# Mutational analysis of an antibody Fv against a mycobacterial carrier domain

The surface covered by the antibody Fv was a largely helical face of a carrier domain-containing protein from Mycobacteriaceae. Basic side chains lined one side, acidic side chains lined the other, and a small hydrophobic patch lay between them.

Target sequence: MNPIVLKFVRRRVPDAEVADFDKAIWDLDLDSLDIAEMVEVLEQEFSVNADLEKVDDCTSPAQIKDYFRALIGTE

Starting Fv: VH: EVQLVESGGGLIQPGGSLRLSCAASGFFFRFYDMSWVRQAPGKGLEWVSVIDDLGKTGYADSVKGRFTISRDNSKNTLYLQMSSLRAEDTAVYYCARLIQDYIEYWGQGTMVTVSS VL: DIQMTQSPFTLSASVGDRVTITCRASQSISNYLNWYQQKPGKAPKLLIYAASTLHSGVPSRFSGSESGTDFTLTISSLQPEDFATYYCQQYFSLPTTFGQGTKVEIK

In silico complex, binder last:
């Protein structure tokens, strides 16, 4: 999961590391299109269906990861 | 599930041409960088070429100018066009899916034999 | 180009043994090192990336570590399915390069 999320973050912050996933989505210059594509990739990679309202509640890449970990655990 | 299936290998004479294909399924193909890696019989692994999600390419010096990597995102297919083939190009050719510049998944490979 | 020197070339071991394989980079590569497992007639399979991070679905008996330019793959208790050839790979810079492999055989 980390390598996928890192590819999206590095589109905006080329030197980003996993430690930067605790930063706010807006502080990383990620927009709603970035997040929508990230969700689509994660859904296909892990064969899960995300609730976009719950994704919208996430304020950082770390929170999106935690949400997807929970989804993967229930599938 | 991630699947990479190579095809197009065979026996060819030196100086000949051959095109390899890799059919991808089970993932969002256009997101991932893709690569070819080869393994001569009884030998180790050798990187051949890479193409990123935007179509930018890289080649090993041993194949530069003779091989062309390409992708068709509408067909979920990676290609390797090989020309001016030499005996030292004899190998199993693996299709590979990359993330963060490392190979995460490999196909089963297709054998290319260059012999007179 | 960055050379990866892998040792040993061949290792004989019994089920239950601790196995250690070493890979040395010709220059600093940070943690940009992978380990792969390859069984005869099969494609390689990713075990570890970023020197020490297990790939999804890889058993916890596999571990990776680094010290300077020396990298180590450890199998804590060898299982019958672990008899294979192991390769390291640096992905710090192009051309990405592999070690020559270590064949782990039944003693």
């Amino acid at each position: 999961m980390n390598p996928i999320v890192l590819k999206f973050v590095r589109r905006r912050v080329p030197d980003a590391e996993v430690a930067d996933f605790d930063k706010a989505i807006w502080d990383l210059d990620l927009d709603s299109l970035d997040i929508a594509e990230m969700v689509e990739v994660l859904e296909q990679e892990f064969s899960v269906n995300a609730d976009l309202e719950k994704v919208d509640d996430c304020t950082s890449p770390a929170q999106i990861k935690d949400y997807f970990r929970a989804l993967i655990g229930t599938e | 599930e991630v699947q990479l299936v190579e095809s197009g290998g065979g026996l060819i004479q030196p100086g000949g041409s051959l095109r390899l294909s890799c059919a991808a399924s089970g993932f969002f193909f256009r997101f991932y960088d893709m690569s070819w890696v080869r393994q001569a019989p009884g030998k180790g692994l050798e990187w051949v070429s890479v193409i990123d999600d935007l179509g930018k390419t890289g080649y090993a010096d041993s194949v530069k100018g003779r091989f062309t990597i390409s992708r068709d995102n509408s067909k979920n297919t990676l290609y390797l066009q090989m020309s001016s083939l030499r005996a030292e190009d004899t190998a199993v050719y693996y299709c590979a899916r990359l993330i963060q510049d490392y190979i995460e998944y490999w196909g089963q490979g297709t054998m290319v034999t260059v012999s007179s | 180009d960055i050379q990866m020197t892998q040792s040993p070339f061949t290792l004989s071991a019994s089920v239950g043994d601790r196995v250690t394989i070493t890979c040395r980079a010709s220059q600093s590569i940070s943690n940009y090192l992978n380990w792969y497992q390859q069984k005869p007639g099969k494609a390689p399979k990713l075990l570890i990336y970023a020197a020490s991070t297990l790939h999804s679905g890889v058993p916890s008996r596999f571990s990776g570590s680094e010290s300077g330019t020396d990298f180590t793959l450890t199998i804590s208790s060898l299982q019958p399915e672990d008899f294979a050839t192991y390769y390291c790979q640096q992905y710090f810079s192009l051309p990405t390069t592999f070690g020559q492999g270590t064949k782990v055989e039944i003693k």

Residues were numbered sequentially along each chain. Binder residues are marked heavy or light, and unmarked residues belong to the target. All structures and effects on binding came from a predictive model, so they were plausible estimates at best, with no measurement behind them. Each mutant was compared with its parent, the best design up to that point.

1. Heavy Q100L replaced a CDR-H3 glutamine that lay against P3 and L6 and hydrogen-bonded to R10 and the P3 backbone. Predicted binding was stronger, and the mutant became the parent. Leucine gave up both hydrogen bonds but contacted P3, L6 and K7, suggesting that covering this nonpolar surface was worth more.

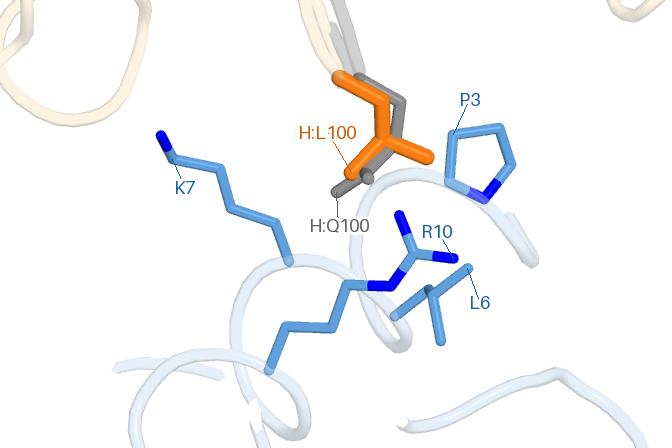
Heavy Q100L is shown with the old side chain in gray, the new one in orange, and target P3, L6, K7 and R10 in blue. Here and below, any dashes link polar atoms that lie close in one sampled model; some don't hold up in repeat predictions, and the text doesn't count them.

2. Heavy F31H altered a ring seated among I4, K7, F8 and V41, while heavy D53L removed an acid paired with K7 and R11. The mutant ranked far lower. No reliable complex was obtained, and either the more polar ring or the lost salt bridges could have been responsible.

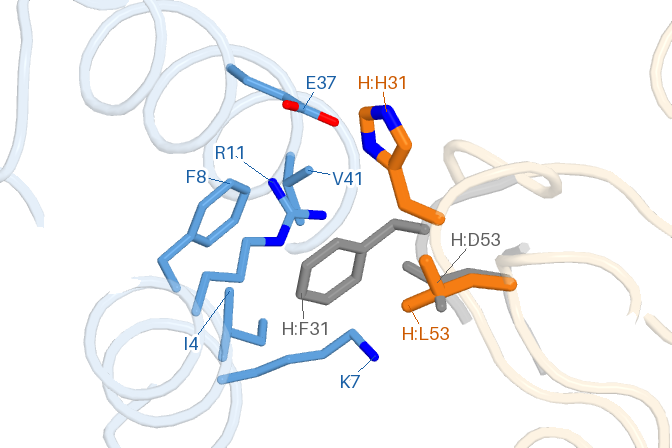
Heavy F31H and D53L are overlaid on the parent pose near target I4, K7, F8, R11 and V41.

3. Heavy F31Y added only a hydroxyl to the ring that touched I4, K7, F8 and V41. Predicted binding was much weaker. The Fv could not be placed with confidence, perhaps because the hydrophobic site accommodated a hydroxyl poorly.

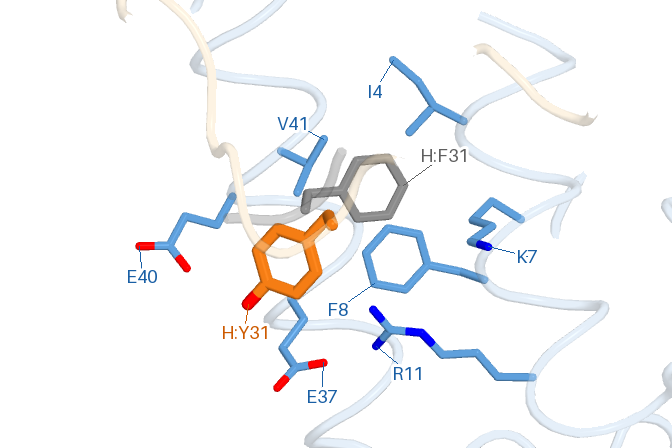
Heavy F31Y is shown with target I4, K7, F8 and V41.

4. Heavy F31L offered the same four target residues a smaller aliphatic side chain. This mutant also ranked far below the parent. Its binding mode was uncertain, and hydrophobicity alone seemed insufficient to replace phenylalanine in this background.

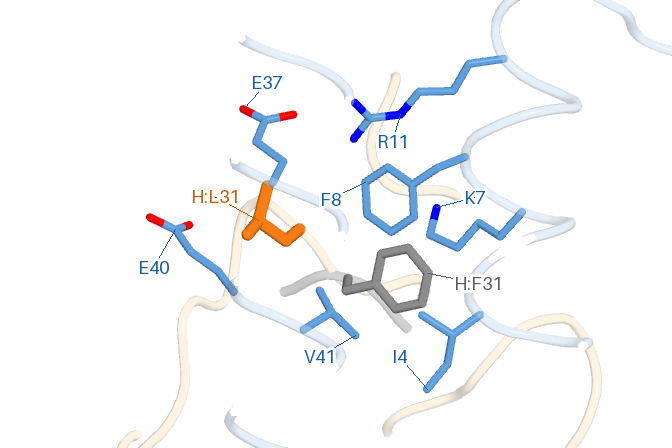
Heavy F31L is shown beside target I4, K7, F8 and V41.

5. Heavy D33S and heavy R97I removed the salt-bridge partners of K7 and E45, respectively. Much weaker binding was predicted. No dependable pose emerged, which suggested that at least one of these charge pairs helped anchor the Fv.

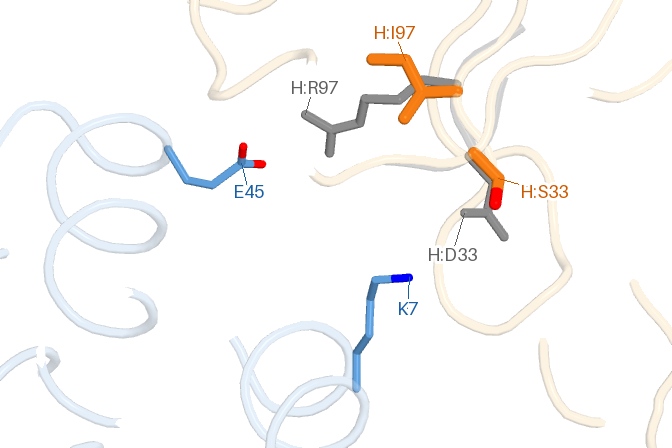
Heavy D33S and R97I are overlaid on the parent pose with target K7 and E45.

6. Heavy F28T, F31L, K56N and T57I were combined. Heavy F28 had rested on E40, V41 and Q44, and heavy F31 on the hydrophobic patch, whereas the other two had no persistent contact. The mutant ranked higher, and all four mutations were carried forward. Heavy T28 hydrogen-bonded to E40 and Q44, and heavy L31 lay against E37, E40 and V41. Heavy Y32 gained contact with V41 and heavy L54 with R11, while heavy I99 exchanged K7 for I4. Since heavy F31L alone had been harmful, its companions probably allowed CDR-H1 to settle differently, although no single mutation could be credited.

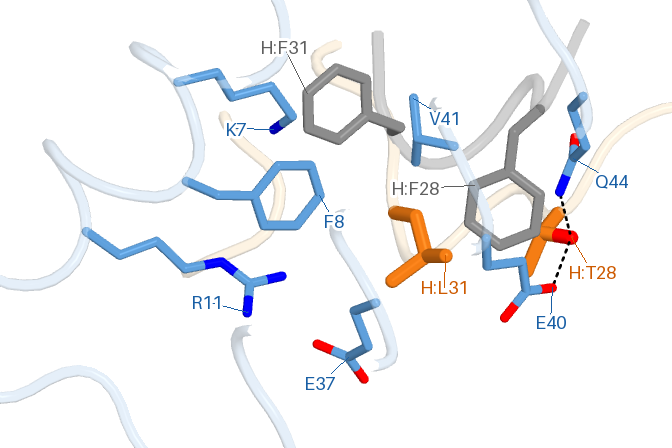
Heavy F31L and F28T are shown with target E37, E40, V41 and Q44.

7. Heavy F27V, R30I and D53S were introduced with light Y32F. Heavy R30 had paired with E37 and heavy D53 with K7 and R11, while heavy F27 only grazed Q44 and light Y32 only grazed E17. Predicted binding weakened sharply. Without a trustworthy pose, the loss of salt bridges on both sides of the site was the likeliest explanation.

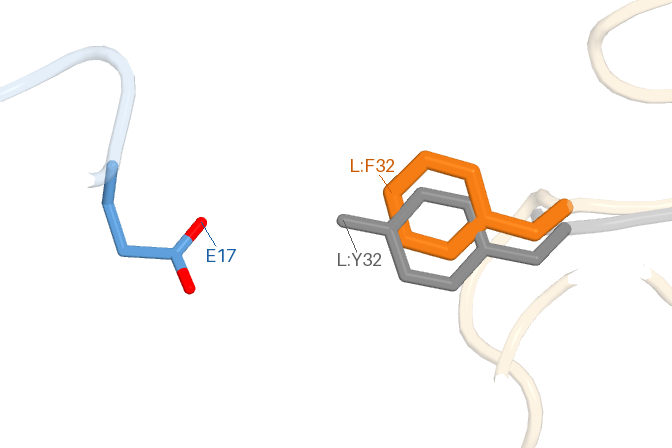
Light Y32F is overlaid on the parent pose beside target E17.

8. Heavy I99L moved the branch point of a side chain touching P3, I4 and E45. The mutant ranked lower. Leucine retained only I4, so the β-branched shape of isoleucine apparently fitted this surface better.

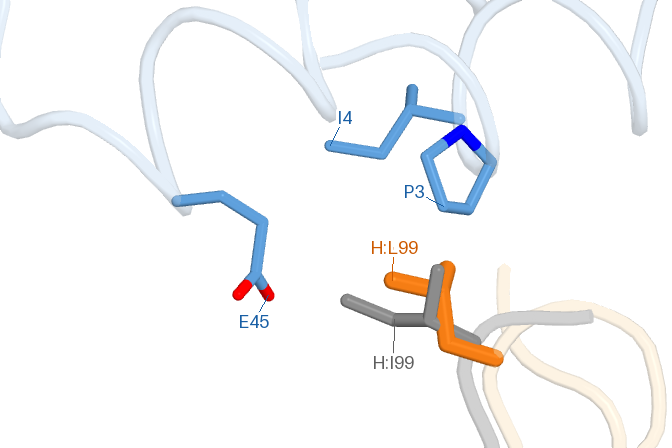
Heavy I99L is shown with target P3, I4 and E45.

9. Heavy E104Q neutralized an acid lying close to E45, and light Y91G removed a ring with no lasting target contact. Predicted binding was much stronger, and the double mutant became the parent. Heavy Q104 hydrogen-bonded to E45, while light G91 made no steady contact. Replacing repulsion with a hydrogen bond offered the simplest explanation, but an indirect contribution from the glycine could not be excluded.

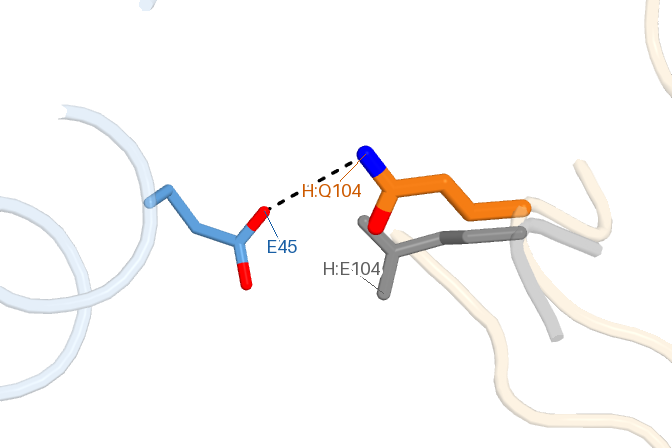
Heavy E104Q is shown beside target E45.

10. The reversions heavy L31F and light G91Y were combined with heavy I99L and light Y32D. In the parent, heavy L31 touched E37, E40 and V41 and made a backbone hydrogen bond with K7, and heavy I99 touched P3 and I4. Light Y32 hydrogen-bonded to R10 and E17, and light G91 had no stable partner. The mutant ranked far lower. Heavy F31 regained its original site and heavy L99 contacted P3, I4 and K7, but neither light-chain residue engaged the target. Heavy T28 lost its hydrogen bond to E40, heavy Q104 its bond to E45, and heavy L54 its contact with R11. These scattered losses probably outweighed the recovered packing.

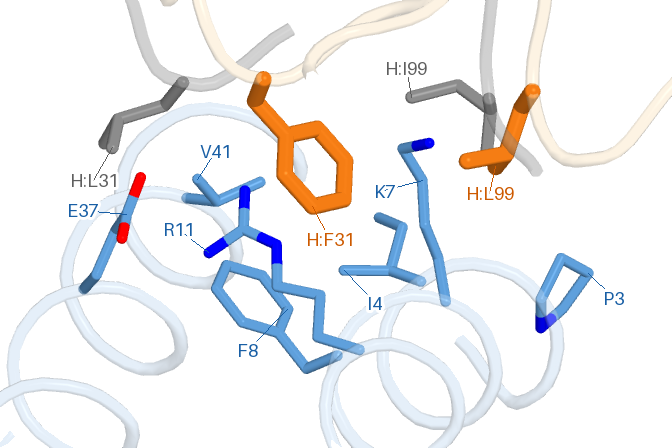
Heavy L31F and I99L are shown with target P3, I4, K7, F8 and V41.

11. Heavy Y32W, I99L and L100H were made with light Y49F. Heavy Y32 had touched V41 and hydrogen-bonded to E45. The other three surrounded P3, with heavy I99 also reaching I4 and heavy L100 reaching L6 and K7. Weaker binding was predicted. All three replacements kept P3, and histidine added a hydrogen bond to its backbone, but heavy L99 traded I4 for K7. Heavy W32 lay against K7, V41 and E45 without the hydrogen bond. Its bulk may have disturbed CDR-H1, since heavy R30 lost a salt bridge to E40 and heavy L31 lost E40 and V41.

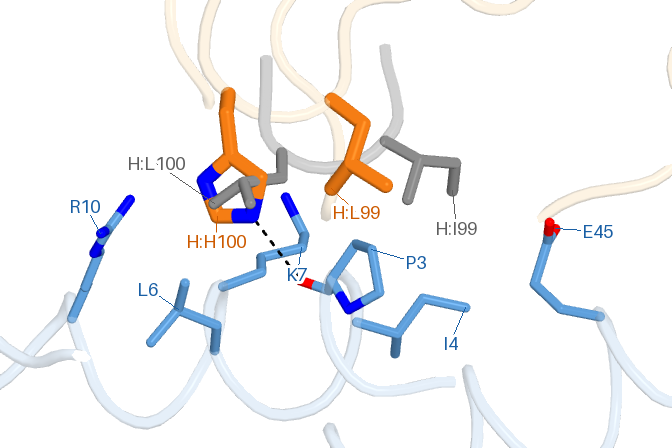
Heavy L100H and I99L are shown with target P3, I4, L6 and K7.

12. Heavy D53G, L54M and Q104E were combined with light Y32L. Heavy D53 had bridged K7 and R11, heavy L54 had rested on R11, and hydrogen bonds had linked heavy Q104 to E45 and light Y32 to R10 and E17. The result ranked far below the parent. Methionine preserved the R11 contact, but heavy G53 and light L32 were disengaged, and heavy E104 again faced a like charge. The combined polar penalties probably explained the decline.

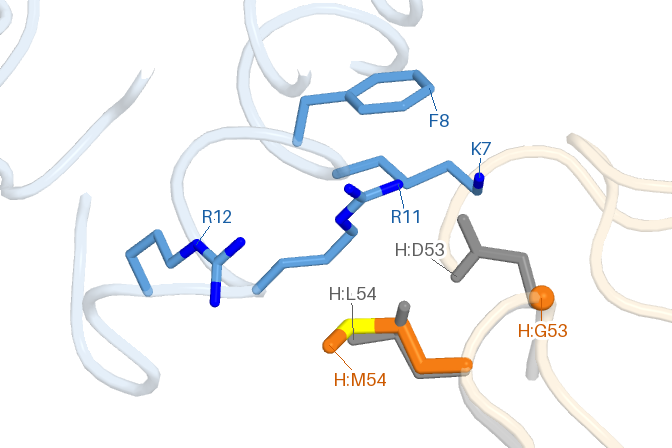
Heavy D53G and L54M are shown with target K7, F8, R11 and R12.

13. Heavy R97Y replaced the arginine paired with E45, and heavy I99L altered the residue covering P3 and I4. Predicted binding was weaker. Tyrosine hydrogen-bonded to E45, while leucine touched I4 and E45 but left P3. A neutral donor may have substituted incompletely for the charge, although heavy I99L had already been unfavorable alone.

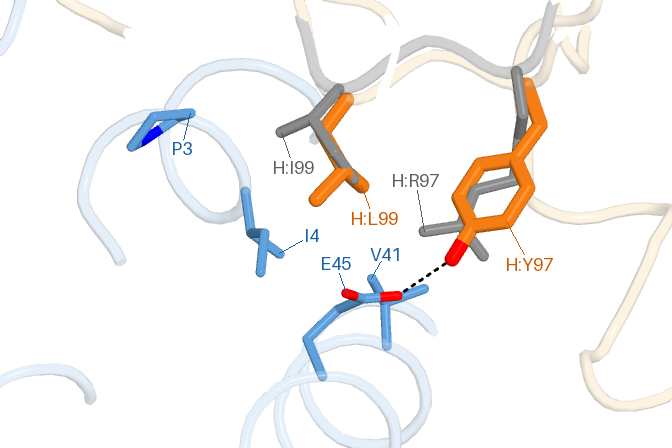
Heavy I99L and R97Y are shown with target P3, I4, V41 and E45.

14. Heavy Y32R changed the tyrosine contacting V41 and E45, and heavy L100F enlarged the residue on P3, L6 and K7. The pair ranked lower. Arginine kept V41 and formed a salt bridge with E45, and phenylalanine extended its contacts to R10. These local contacts did not explain the result, though the loss of the bridge between heavy R30 and E40 may have contributed.

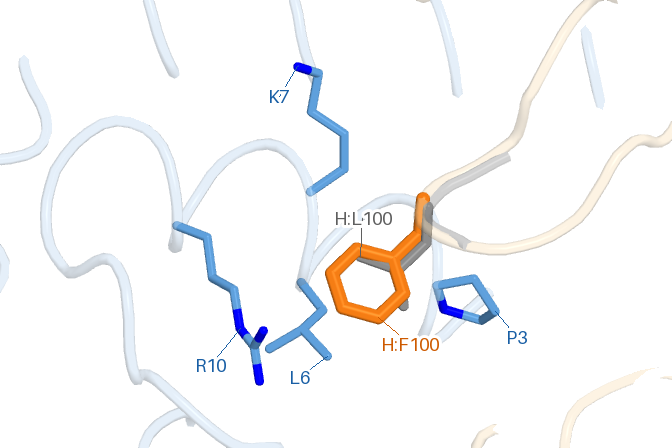
Heavy L100F is shown with target P3, L6, K7 and R10.

15. Heavy Y32L and heavy R97M replaced two polar partners of E45, the first of which also touched V41. Binding was predicted to be far weaker. No convincing complex was modelled, plausibly because nonpolar side chains could not satisfy the E45 carboxylate.

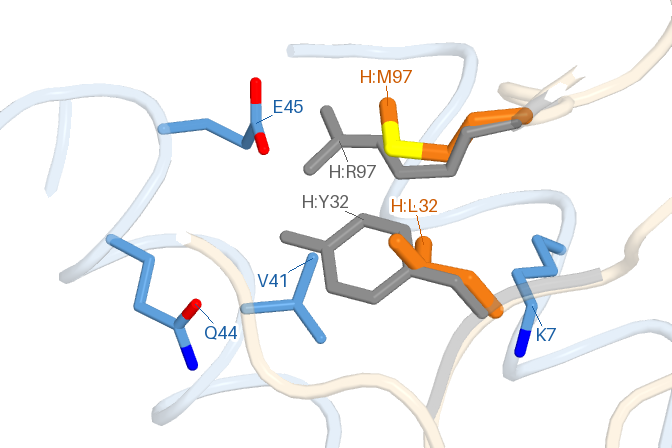
Heavy Y32L and R97M are overlaid on the parent pose with target K7, V41, Q44 and E45.

16. Heavy L31Y, L54R, I99A and L100F changed four aliphatic residues. The first had contacted E37, E40 and V41, the second R11, and the last two the stretch from P3 to K7. The mutant ranked much lower. Its pose was unresolved, but crowding by the rings, repulsion from R11 and reduced packing by alanine were all possible causes.

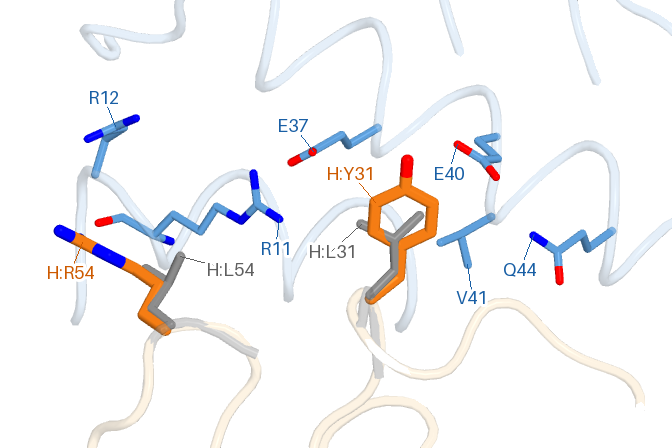
Heavy L31Y and L54R are overlaid on the parent pose near target R11, E37, E40 and V41.

The best design overall was mutant 9, which carried heavy F28T, F31L, K56N, T57I, Q100L and E104Q together with light Y91G. It ranked far higher than the starting Fv, and its interface was predicted with confidence.

Final Fv: VH: EVQLVESGGGLIQPGGSLRLSCAASGFTFRLYDMSWVRQAPGKGLEWVSVIDDLGNIGYADSVKGRFTISRDNSKNTLYLQMSSLRAEDTAVYYCARLILDYIQYWGQGTMVTVSS VL: DIQMTQSPFTLSASVGDRVTITCRASQSISNYLNWYQQKPGKAPKLLIYAASTLHSGVPSRFSGSESGTDFTLTISSLQPEDFATYYCQQGFSLPTTFGQGTKVEIK

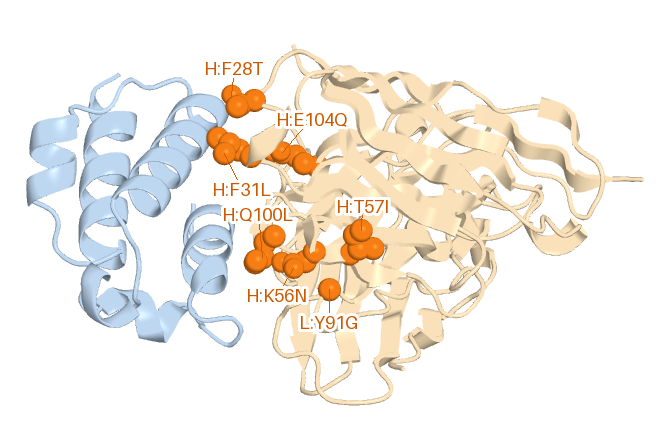
The final complex is shown with the target in pale blue, the binder in pale orange, and side chains that differ from the start as orange spheres.

Taken together, the predictions favored a binder that complemented both charged flanks of the target. On the basic side, this meant acids at heavy 33 and 53 for K7 and R11, and a tyrosine at light 32 hydrogen-bonding to R10 and the loop residue E17. On the acidic side, it meant arginines at heavy 30 for E37 and E40 and at heavy 97 for E45, with heavy Y32 and Q104 as neutral donors to E45. Much of this evidence came from combined mutations, so individual contributions remained inferences.

For packing, the predictions favored medium-sized aliphatic residues: isoleucine at heavy 99 and leucine at heavy 100 over P3, I4 and L6, and leucine at heavy 54 against R11. Heavy 31 was best kept nonpolar, with phenylalanine preferred in the original loop and leucine succeeding only in the set that included heavy T28. The changes to avoid were placing an acid beside E45, removing salt-bridge partners, putting a polar ring at heavy 31, and treating leucine and isoleucine as interchangeable at heavy 99.